We start with a minibinder of 77 residues, lying against a bacterial GDP-mannose pyrophosphatase, or possibly one domain of it. Two binder strands pair with target strands through backbone hydrogen bonds, and a helix rests on a largely hydrophobic surface. Every structure and binding effect here is computed, not measured.

Here is the target: MSISRWKKIKSREYHKNPFWTYKIDDFIIPSTGFKGVYYYVHTTGSSMIIPVTENNTLLLVKQYRYLNKKFSLEFPCGGVKEGATPEDTALLELREETGYSAESLENVGKFCPFNGVTDEYCHVYLAQKLVKSPKRRMILRRFLFMN

And here is the starting binder: MEVIEASVSPADGDDNVLELRVVNDDGDITSAKRRFNGTADPDSDEGRIERALAVAQWFSRIIVDDDNRILGVIPFR

Co-folded model of the target and the binder:
Amino acid sequence: MSISRWKKIKSREYHKNPFWTYKIDDFIIPSTGFKGVYYYVHTTGSSMIIPVTENNTLLLVKQYRYLNKKFSLEFPCGGVKEGATPEDTALLELREETGYSAESLENVGKFCPFNGVTDEYCHVYLAQKLVKSPKRRMILRRFLFMN
Amino acid sequence: MEVIEASVSPADGDDNVLELRVVNDDGDITSAKRRFNGTADPDSDEGRIERALAVAQWFSRIIVDDDNRILGVIPFR
């Protein structure tokens, strides 16, 4: 079997919610002329943080996972919102989920959480030199009037 | 949101075997091991990055009971 890149002919949206978009692409495999349809979940990506303490331990967060009906310990992780960057998302999620900020943040790669179903990349950051940074309420007034 | 501290270290005298250890609420240690196919020198920057990504993929979901005892590790895929 010859392996070649596939070419998207067109894409359409089937459903959208606050978390993802269900899309359908028509594609062609140029080497064979085969035409097909691909159903997938589109997201804007996610960021995962490996928070390393000064004692070389890791911070995990305890989550209830509804689909598994189980508790899990996980690295802090969250979806990248439209208009945000994976790096800013990593810092935000670290602070919101653990109460820490980091003075050192390094992108160590990315992976696809479920590459047969979604186009999502999870961007992985190594966070070091953690500093306690209590959660803060966003004050919209301050951001609008900086002078 | 509950924050749990854990450690990861090489195990079994093998730099490609990672052991995650968690101390549960009773002070008991529970653990899981994973082998990854590391190719870079573990003391190099490339090896450090390779291991960090392996940790992210393999230990990103650790199923626990009510007392934080590890029941299993489910990587993404």

The binder's first strand runs along target Leu58 to Lys62, and its fourth along target Phe71 to Leu73. Residues are the binder's unless I assign them to the target. A script picks the edits, and each mutant is built on and compared with the best design so far, the incumbent.

Our first mutant is Glu5→Trp/Ile62→Asp. Glu5, in the first strand, hydrogen-bonds to target Thr57, and Ile62, in the fourth, pairs backbones with target Leu73. Under these edits, predicted binding is far worse. No reliable pose emerges. Plausibly aspartate, charged and a poor strand former, upsets the pairing, though the bulky tryptophan may contribute.

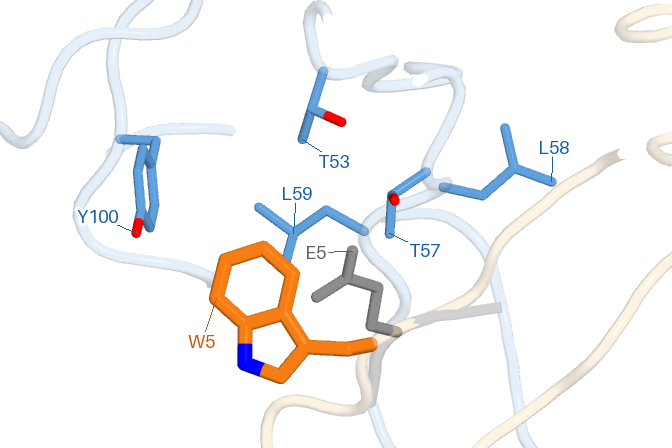
Glu5→Trp near target Thr57, Leu58 and Leu59, with the old side chain gray, the new one orange and target residues blue. In every panel, a dashed line is a polar contact in that particular model; the description keeps to bonds found in a majority of the models.

Next comes Arg48→His/Phe76→Asn. Arg48, on the helix, forms a salt bridge with target Glu106, while Phe76, in the tail, lies against target Met48, Phe111 and Pro113. Our model estimates that the pair greatly diminishes binding. The binder sits differently, with His48 at target Ser72 and Leu73 and Asn76 hydrogen-bonded to target Glu106. Losing a charged and a hydrophobic anchor together may let it shift.

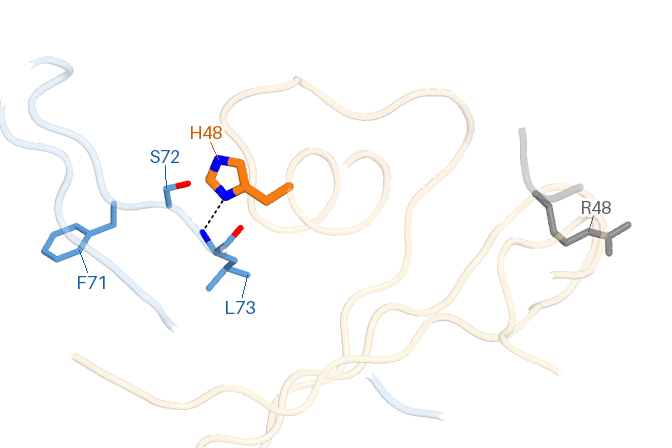
Arg48→His near target Phe71, Ser72 and Leu73, with the old binder laid onto the new pose.

Now take Glu2→Val/Phe76→Leu. Glu2, just before the first strand, touches target Lys62 and pairs with its backbone; Phe76 covers the patch we just met. If these edits are introduced, the predicted verdict is severe impairment. The binder cannot be placed with confidence, so contacts cannot tell us why.

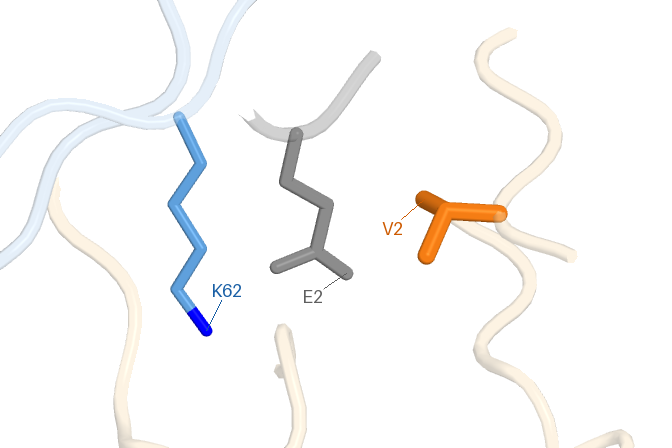
Glu2→Val beside target Lys62, overlaid on the incumbent's pose.

In Met1→Leu/Val64→Met, the terminal methionine starts against target Val61 and Glu97, and Val64, in the fourth strand, against target Phe71 and Leu73. Under this pair, computed binding is much worse, with no dependable pose. Valine's compact, branched shape favors strands and may fit here better than a long side chain.

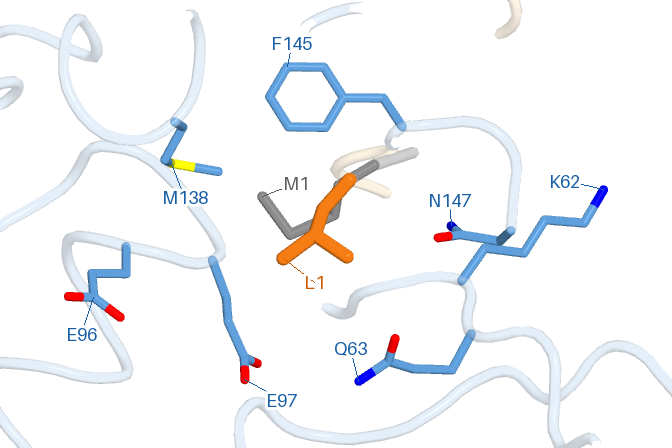
Met1→Leu among target Lys62, Gln63, Glu96 and Glu97.

Consider Ile4→Trp/Val55→Ala. Ile4 pairs with target Leu60 and touches target Leu73, while Val55, on the helix, meets target Phe75. Our model estimates a large loss of binding. Trp4 keeps the old contacts, but Ala55 only grazes target Leu58. Despite some new contacts elsewhere, Arg48 loses its salt bridge and Ile49 leaves target Val108. Adding bulk to the strand while trimming the helix probably displaces the helix.

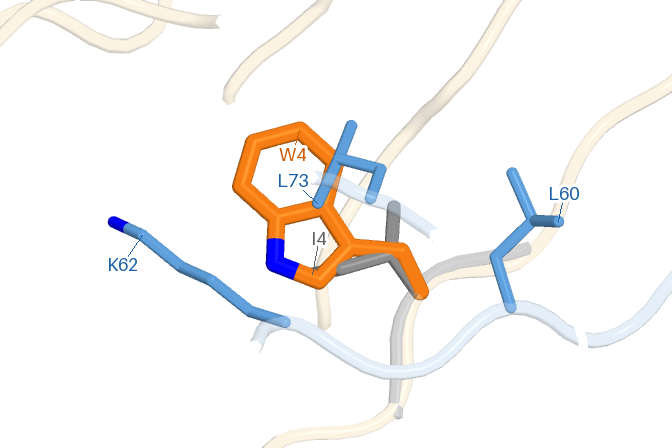
Ile4→Trp with target Leu60, Lys62 and Leu73.

Glu2→Trp/Gln57→Phe replaces the neighbor of target Lys62 and a helix residue resting on target Phe111. If both go in, the expected verdict is heavy impairment. No convincing pose remains to explain it, although either ring could be hard to accommodate in place of a flexible polar side chain.

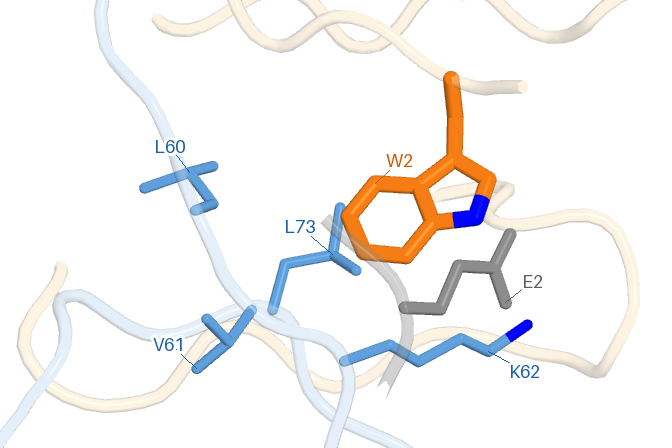
Glu2→Trp near target Leu60, Val61, Lys62 and Leu73, overlaid on the incumbent's pose.

Arg48→Glu/Leu53→Trp edits the helix twice, at the salt bridge to target Glu106 and at a contact with target Val124. Under these edits, modelled binding is far worse. The placement is uncertain, but I would suspect repulsion between the glutamates, crowding by tryptophan, or both.

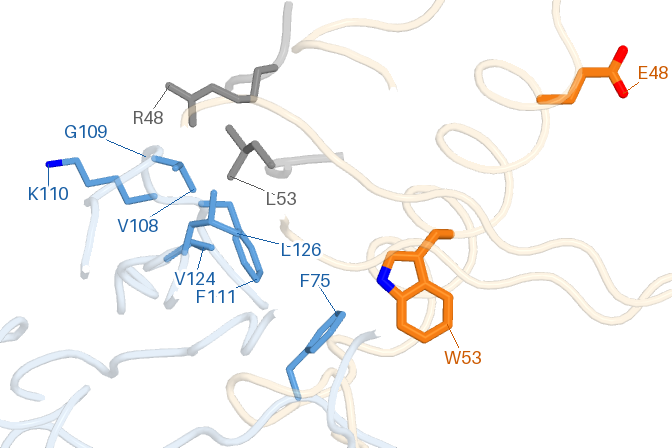
Arg48→Glu/Leu53→Trp near target Val108, Phe111 and Val124, overlaid on the incumbent's pose.

Met1→Val/Val64→Arg returns to the terminus, by target Val61 and Glu97, and to the valine on target Phe71 and Leu73. Our model estimates that this sharply weakens binding, and offers no trustworthy pose. Both replacements for Val64 are long, which fits a preference for something compact, though neither is tested alone.

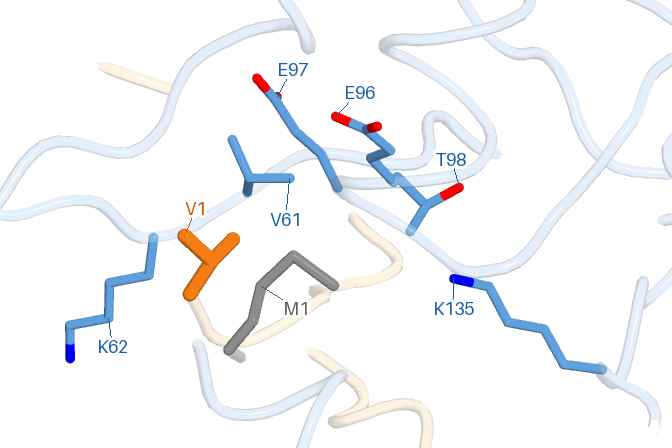
Met1→Val near target Val61, Glu97 and Thr98.

With Gln57→Trp/Asn68→Gln, we alter the helix contact with target Phe111 and a loop hydrogen bond to target Lys62. If these edits are made, the prediction is major impairment. Trp57 still meets target Phe111, but Gln68 finds no lasting partner. Its extra methylene may spoil the hydrogen-bond geometry, and an aromatic at 57 is again suspect.

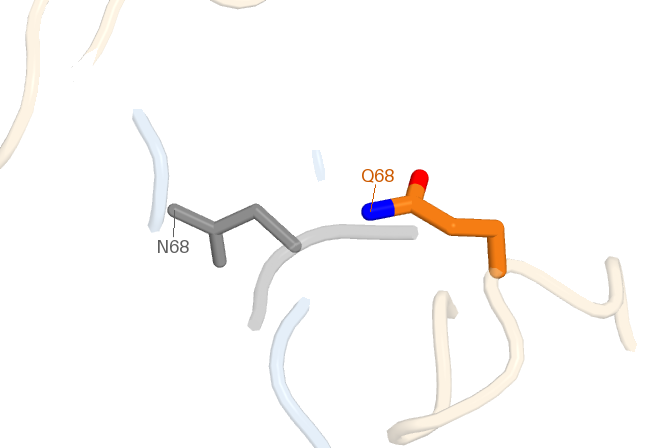
Asn68→Gln, with the old binder laid onto the new pose and no target residue close enough to draw.

Next is Ile49→Lys/Trp58→Leu, both on the helix. Ile49 touches target Val108, while Trp58 has no consistent target contact. Under this pair, predicted binding is better, and the mutant becomes the incumbent. Lys49 keeps target Val108 and reaches target Glu106, and Leu58 stays off the target. Ser60 and Arg77 let go of target Met48 and Pro113, respectively. Lysine's hydrocarbon stem and positive tip seem suited to a hydrophobic spot beside an acid, but removing the tryptophan could also help.

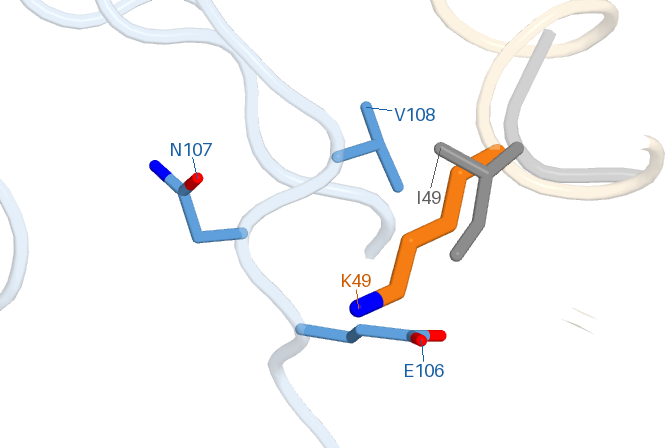
Ile49→Lys with target Glu106, Asn107 and Val108.

On that background comes Lys49→Ala/Phe59→Trp. Lys49 spans target Glu106 and Val108, and Phe59, also helical, just brushes target Phe75. Our model estimates that binding falls steeply. Ala49 retains only target Val108, and Trp59 skims target Leu73 and Phe75. The cost may lie in the lost reach to the acid, or in a larger ring disturbing the helix's packing.

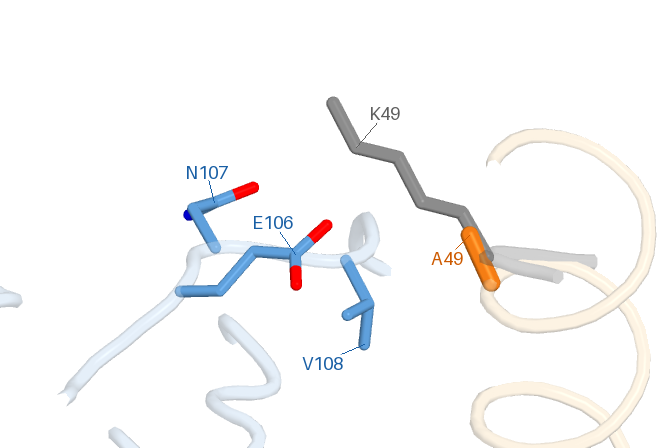
Lys49→Ala with target Glu106, Asn107 and Val108.

Ile4→Val/Arg61→Gln edits both pairing strands. Ile4 contacts target Leu60 and Leu73, while Arg61 lightly touches target Leu73 and Glu74. If these edits are introduced, the computed verdict is improvement, and we carry both forward. Val4 keeps the same contacts, Gln61 remains peripheral, and Ala56 loses target Ile50. The contacts do not explain the gain.

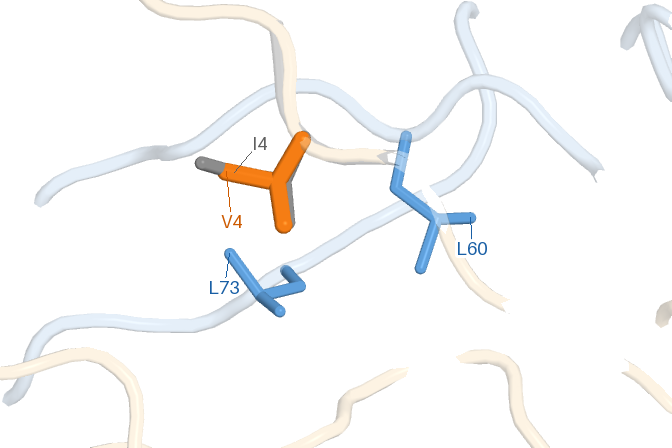
Ile4→Val with target Leu60 and Leu73.

Then we have Ile63→Leu/Phe76→Leu. In the new incumbent, Ile63 of the fourth strand leans on target Lys70, and Phe76 on target Phe111 and Pro113. Under these edits, expected binding is far worse. Leu76 keeps both partners, but Leu63 makes only glancing contacts, and Glu2 shifts its backbone pairing from target Lys62 to target Leu60. The strand may need isoleucine's branching near the backbone, though Leu76 could share the blame.

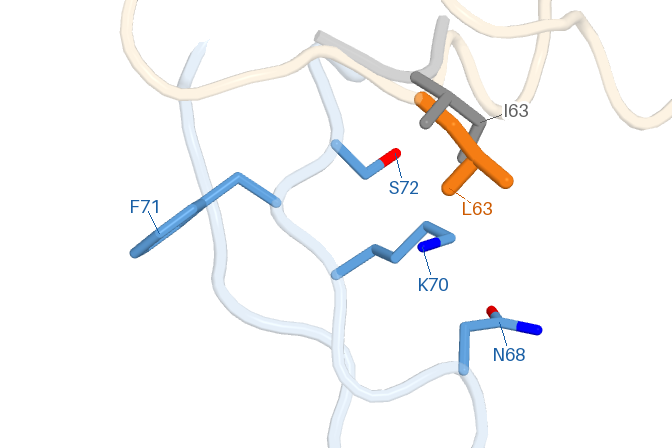
Ile63→Leu with target Asn68, Lys70, Phe71 and Ser72.

Val4→Ile/Leu58→Glu restores isoleucine beside target Leu60 and Leu73 and puts a charge at a helix position that has no regular partner. Our model estimates that binding is about unchanged, so the incumbent stays. Ile4 makes valine's contacts, Glu58 remains off the target, and Ala56 regains target Ile50. Both positions seem to tolerate these swaps, unless their effects cancel.

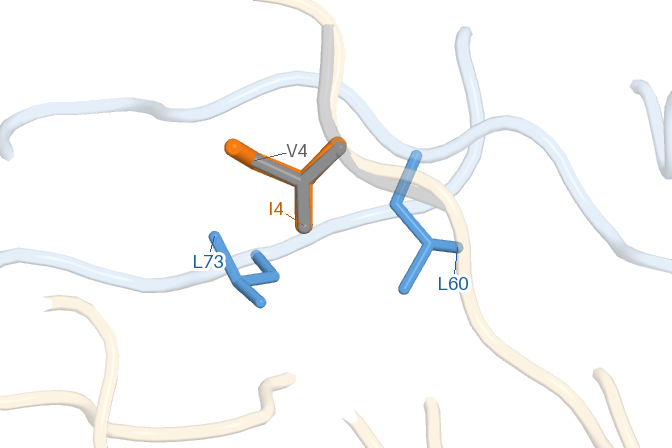
Val4→Ile with target Leu60 and Leu73.

Now look at Arg48→Ala/Phe76→Leu, where the old residues hold target Glu106 and the target's Phe111 and Pro113, respectively. If this pair is introduced, the predicted verdict is impairment. Ala48 makes no stable contact, Leu76 keeps only target Phe111, and Leu53 loses target Lys110. The missing salt bridge and thinner packing are both plausible causes.

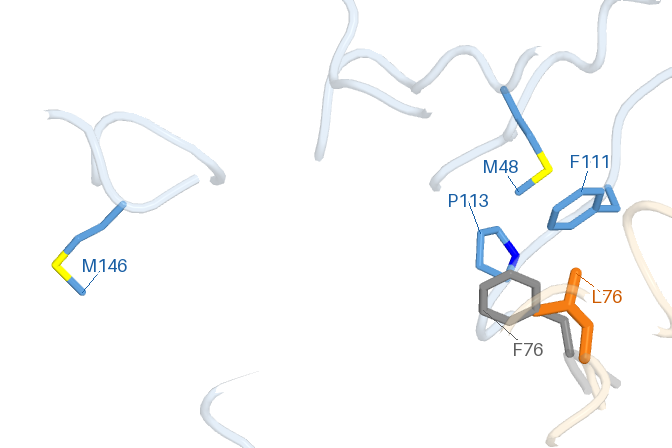
Phe76→Leu near target Met48, Phe111 and Pro113.

In Lys49→Arg/Phe59→Glu, the incumbent's lysine touches target Val108 and forms a salt bridge with target Glu106, while Phe59 grazes target Phe75. Under these edits, modelled binding is much worse. Yet Arg49 preserves the lysine's contacts and Glu59 still grazes the same ring, so the contacts give no explanation. Perhaps Phe59 supports the binder's own fold in a way that neither glutamate nor tryptophan can.

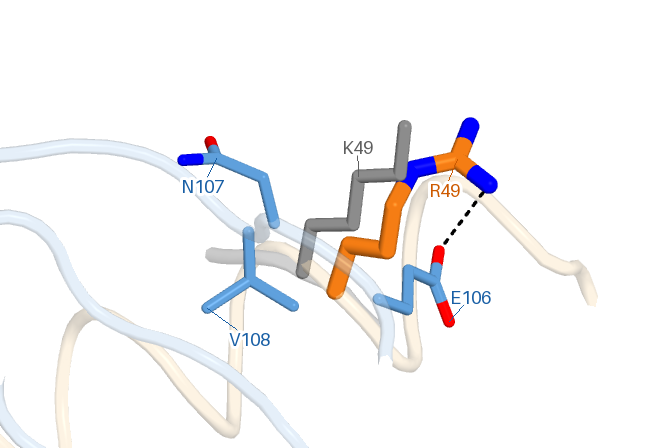
Lys49→Arg with target Glu106, Asn107 and Val108.

Lys49→Asp/Asp66→Leu changes that same bridging lysine and a loop residue at the fringe of target Lys62 and Phe71. Our model estimates that this greatly reduces binding, and it settles on no reliable pose. Aspartate would probably repel target Glu106, and leucine might disturb the loop.

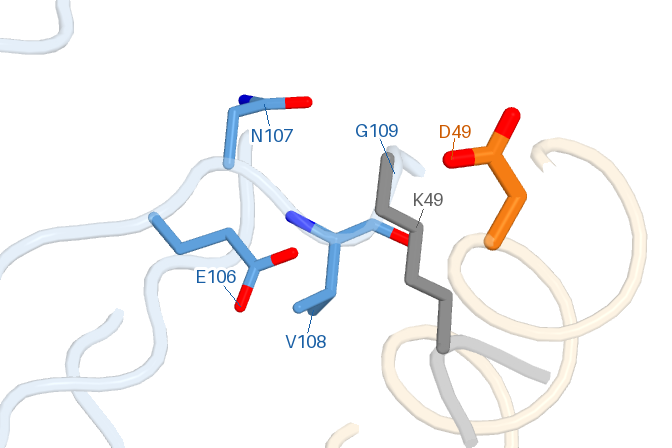
Lys49→Asp near target Glu106, Asn107 and Val108, overlaid on the incumbent's pose.

Met1→Val/Phe76→Met edits both ends of the chain. Met1 touches target Val61, Gln63 and Glu97, and Phe76 touches target Phe111 and Pro113. If both are introduced, the computed verdict is essentially no change, and the incumbent stays. Val1 keeps only target Val61, Met76 keeps both partners, and some packing shifts elsewhere. Flexible, hydrophobic methionine can apparently stand in for the ring. The tolerance of Val1 also points toward Val64→Arg as the trouble in that earlier pair.

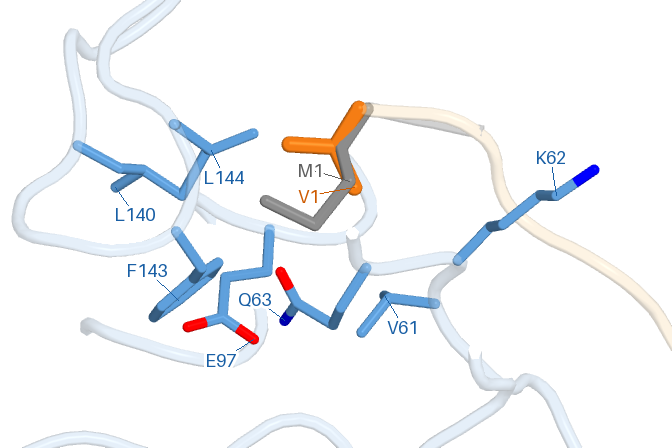
Met1→Val near target Val61, Lys62, Gln63 and Glu97.

The best design overall therefore carries Ile4→Val/Ile49→Lys/Trp58→Leu/Arg61→Gln. It is predicted to bind far better than the start, with a confidently modelled interface.

Here is its sequence: MEVVEASVSPADGDDNVLELRVVNDDGDITSAKRRFNGTADPDSDEGRKERALAVAQLFSQIIVDDDNRILGVIPFR

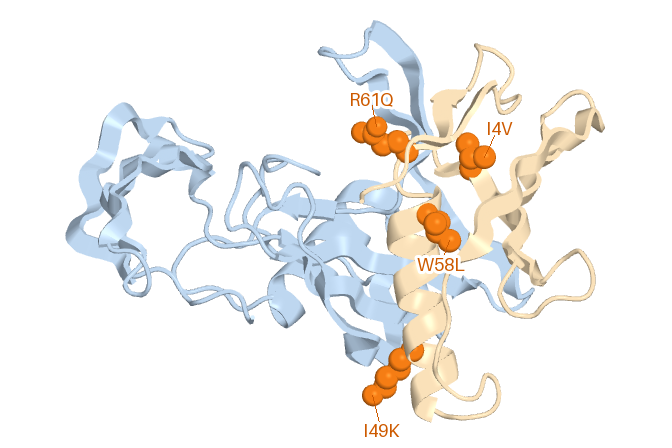
The final complex, with the target pale blue, the binder pale orange and side chains that differ from the start as orange spheres.

So what does this target want? Because the edits come in pairs, lessons about single positions are inferences. The predictions favor two paired strands, with binder residues 2, 4 and 6 along target Lys62, Leu60 and Leu58, and residues 62 and 64 along target Leu73 and Phe71. Compact, branched hydrophobic side chains suit these strands: valine or isoleucine at 4, isoleucine at 62 and 63, and valine at 64.

On the helix, the predictions favor modest nonpolar residues at 52, 53, 55 and 56, over target Val108, Val124 and Phe75, with Gln57 on target Phe111 and positive charges at 48 and 49 facing target Glu106. They also favor keeping Phe59, Asn68 for its hydrogen bond to target Lys62, and phenylalanine or methionine at 76 against target Phe111 and Pro113. Positions 1 and 58 look more forgiving. The predictions disfavor acids facing target Glu106, long or charged replacements for the strands' hydrophobic residues, and large new aromatics where the surfaces already meet.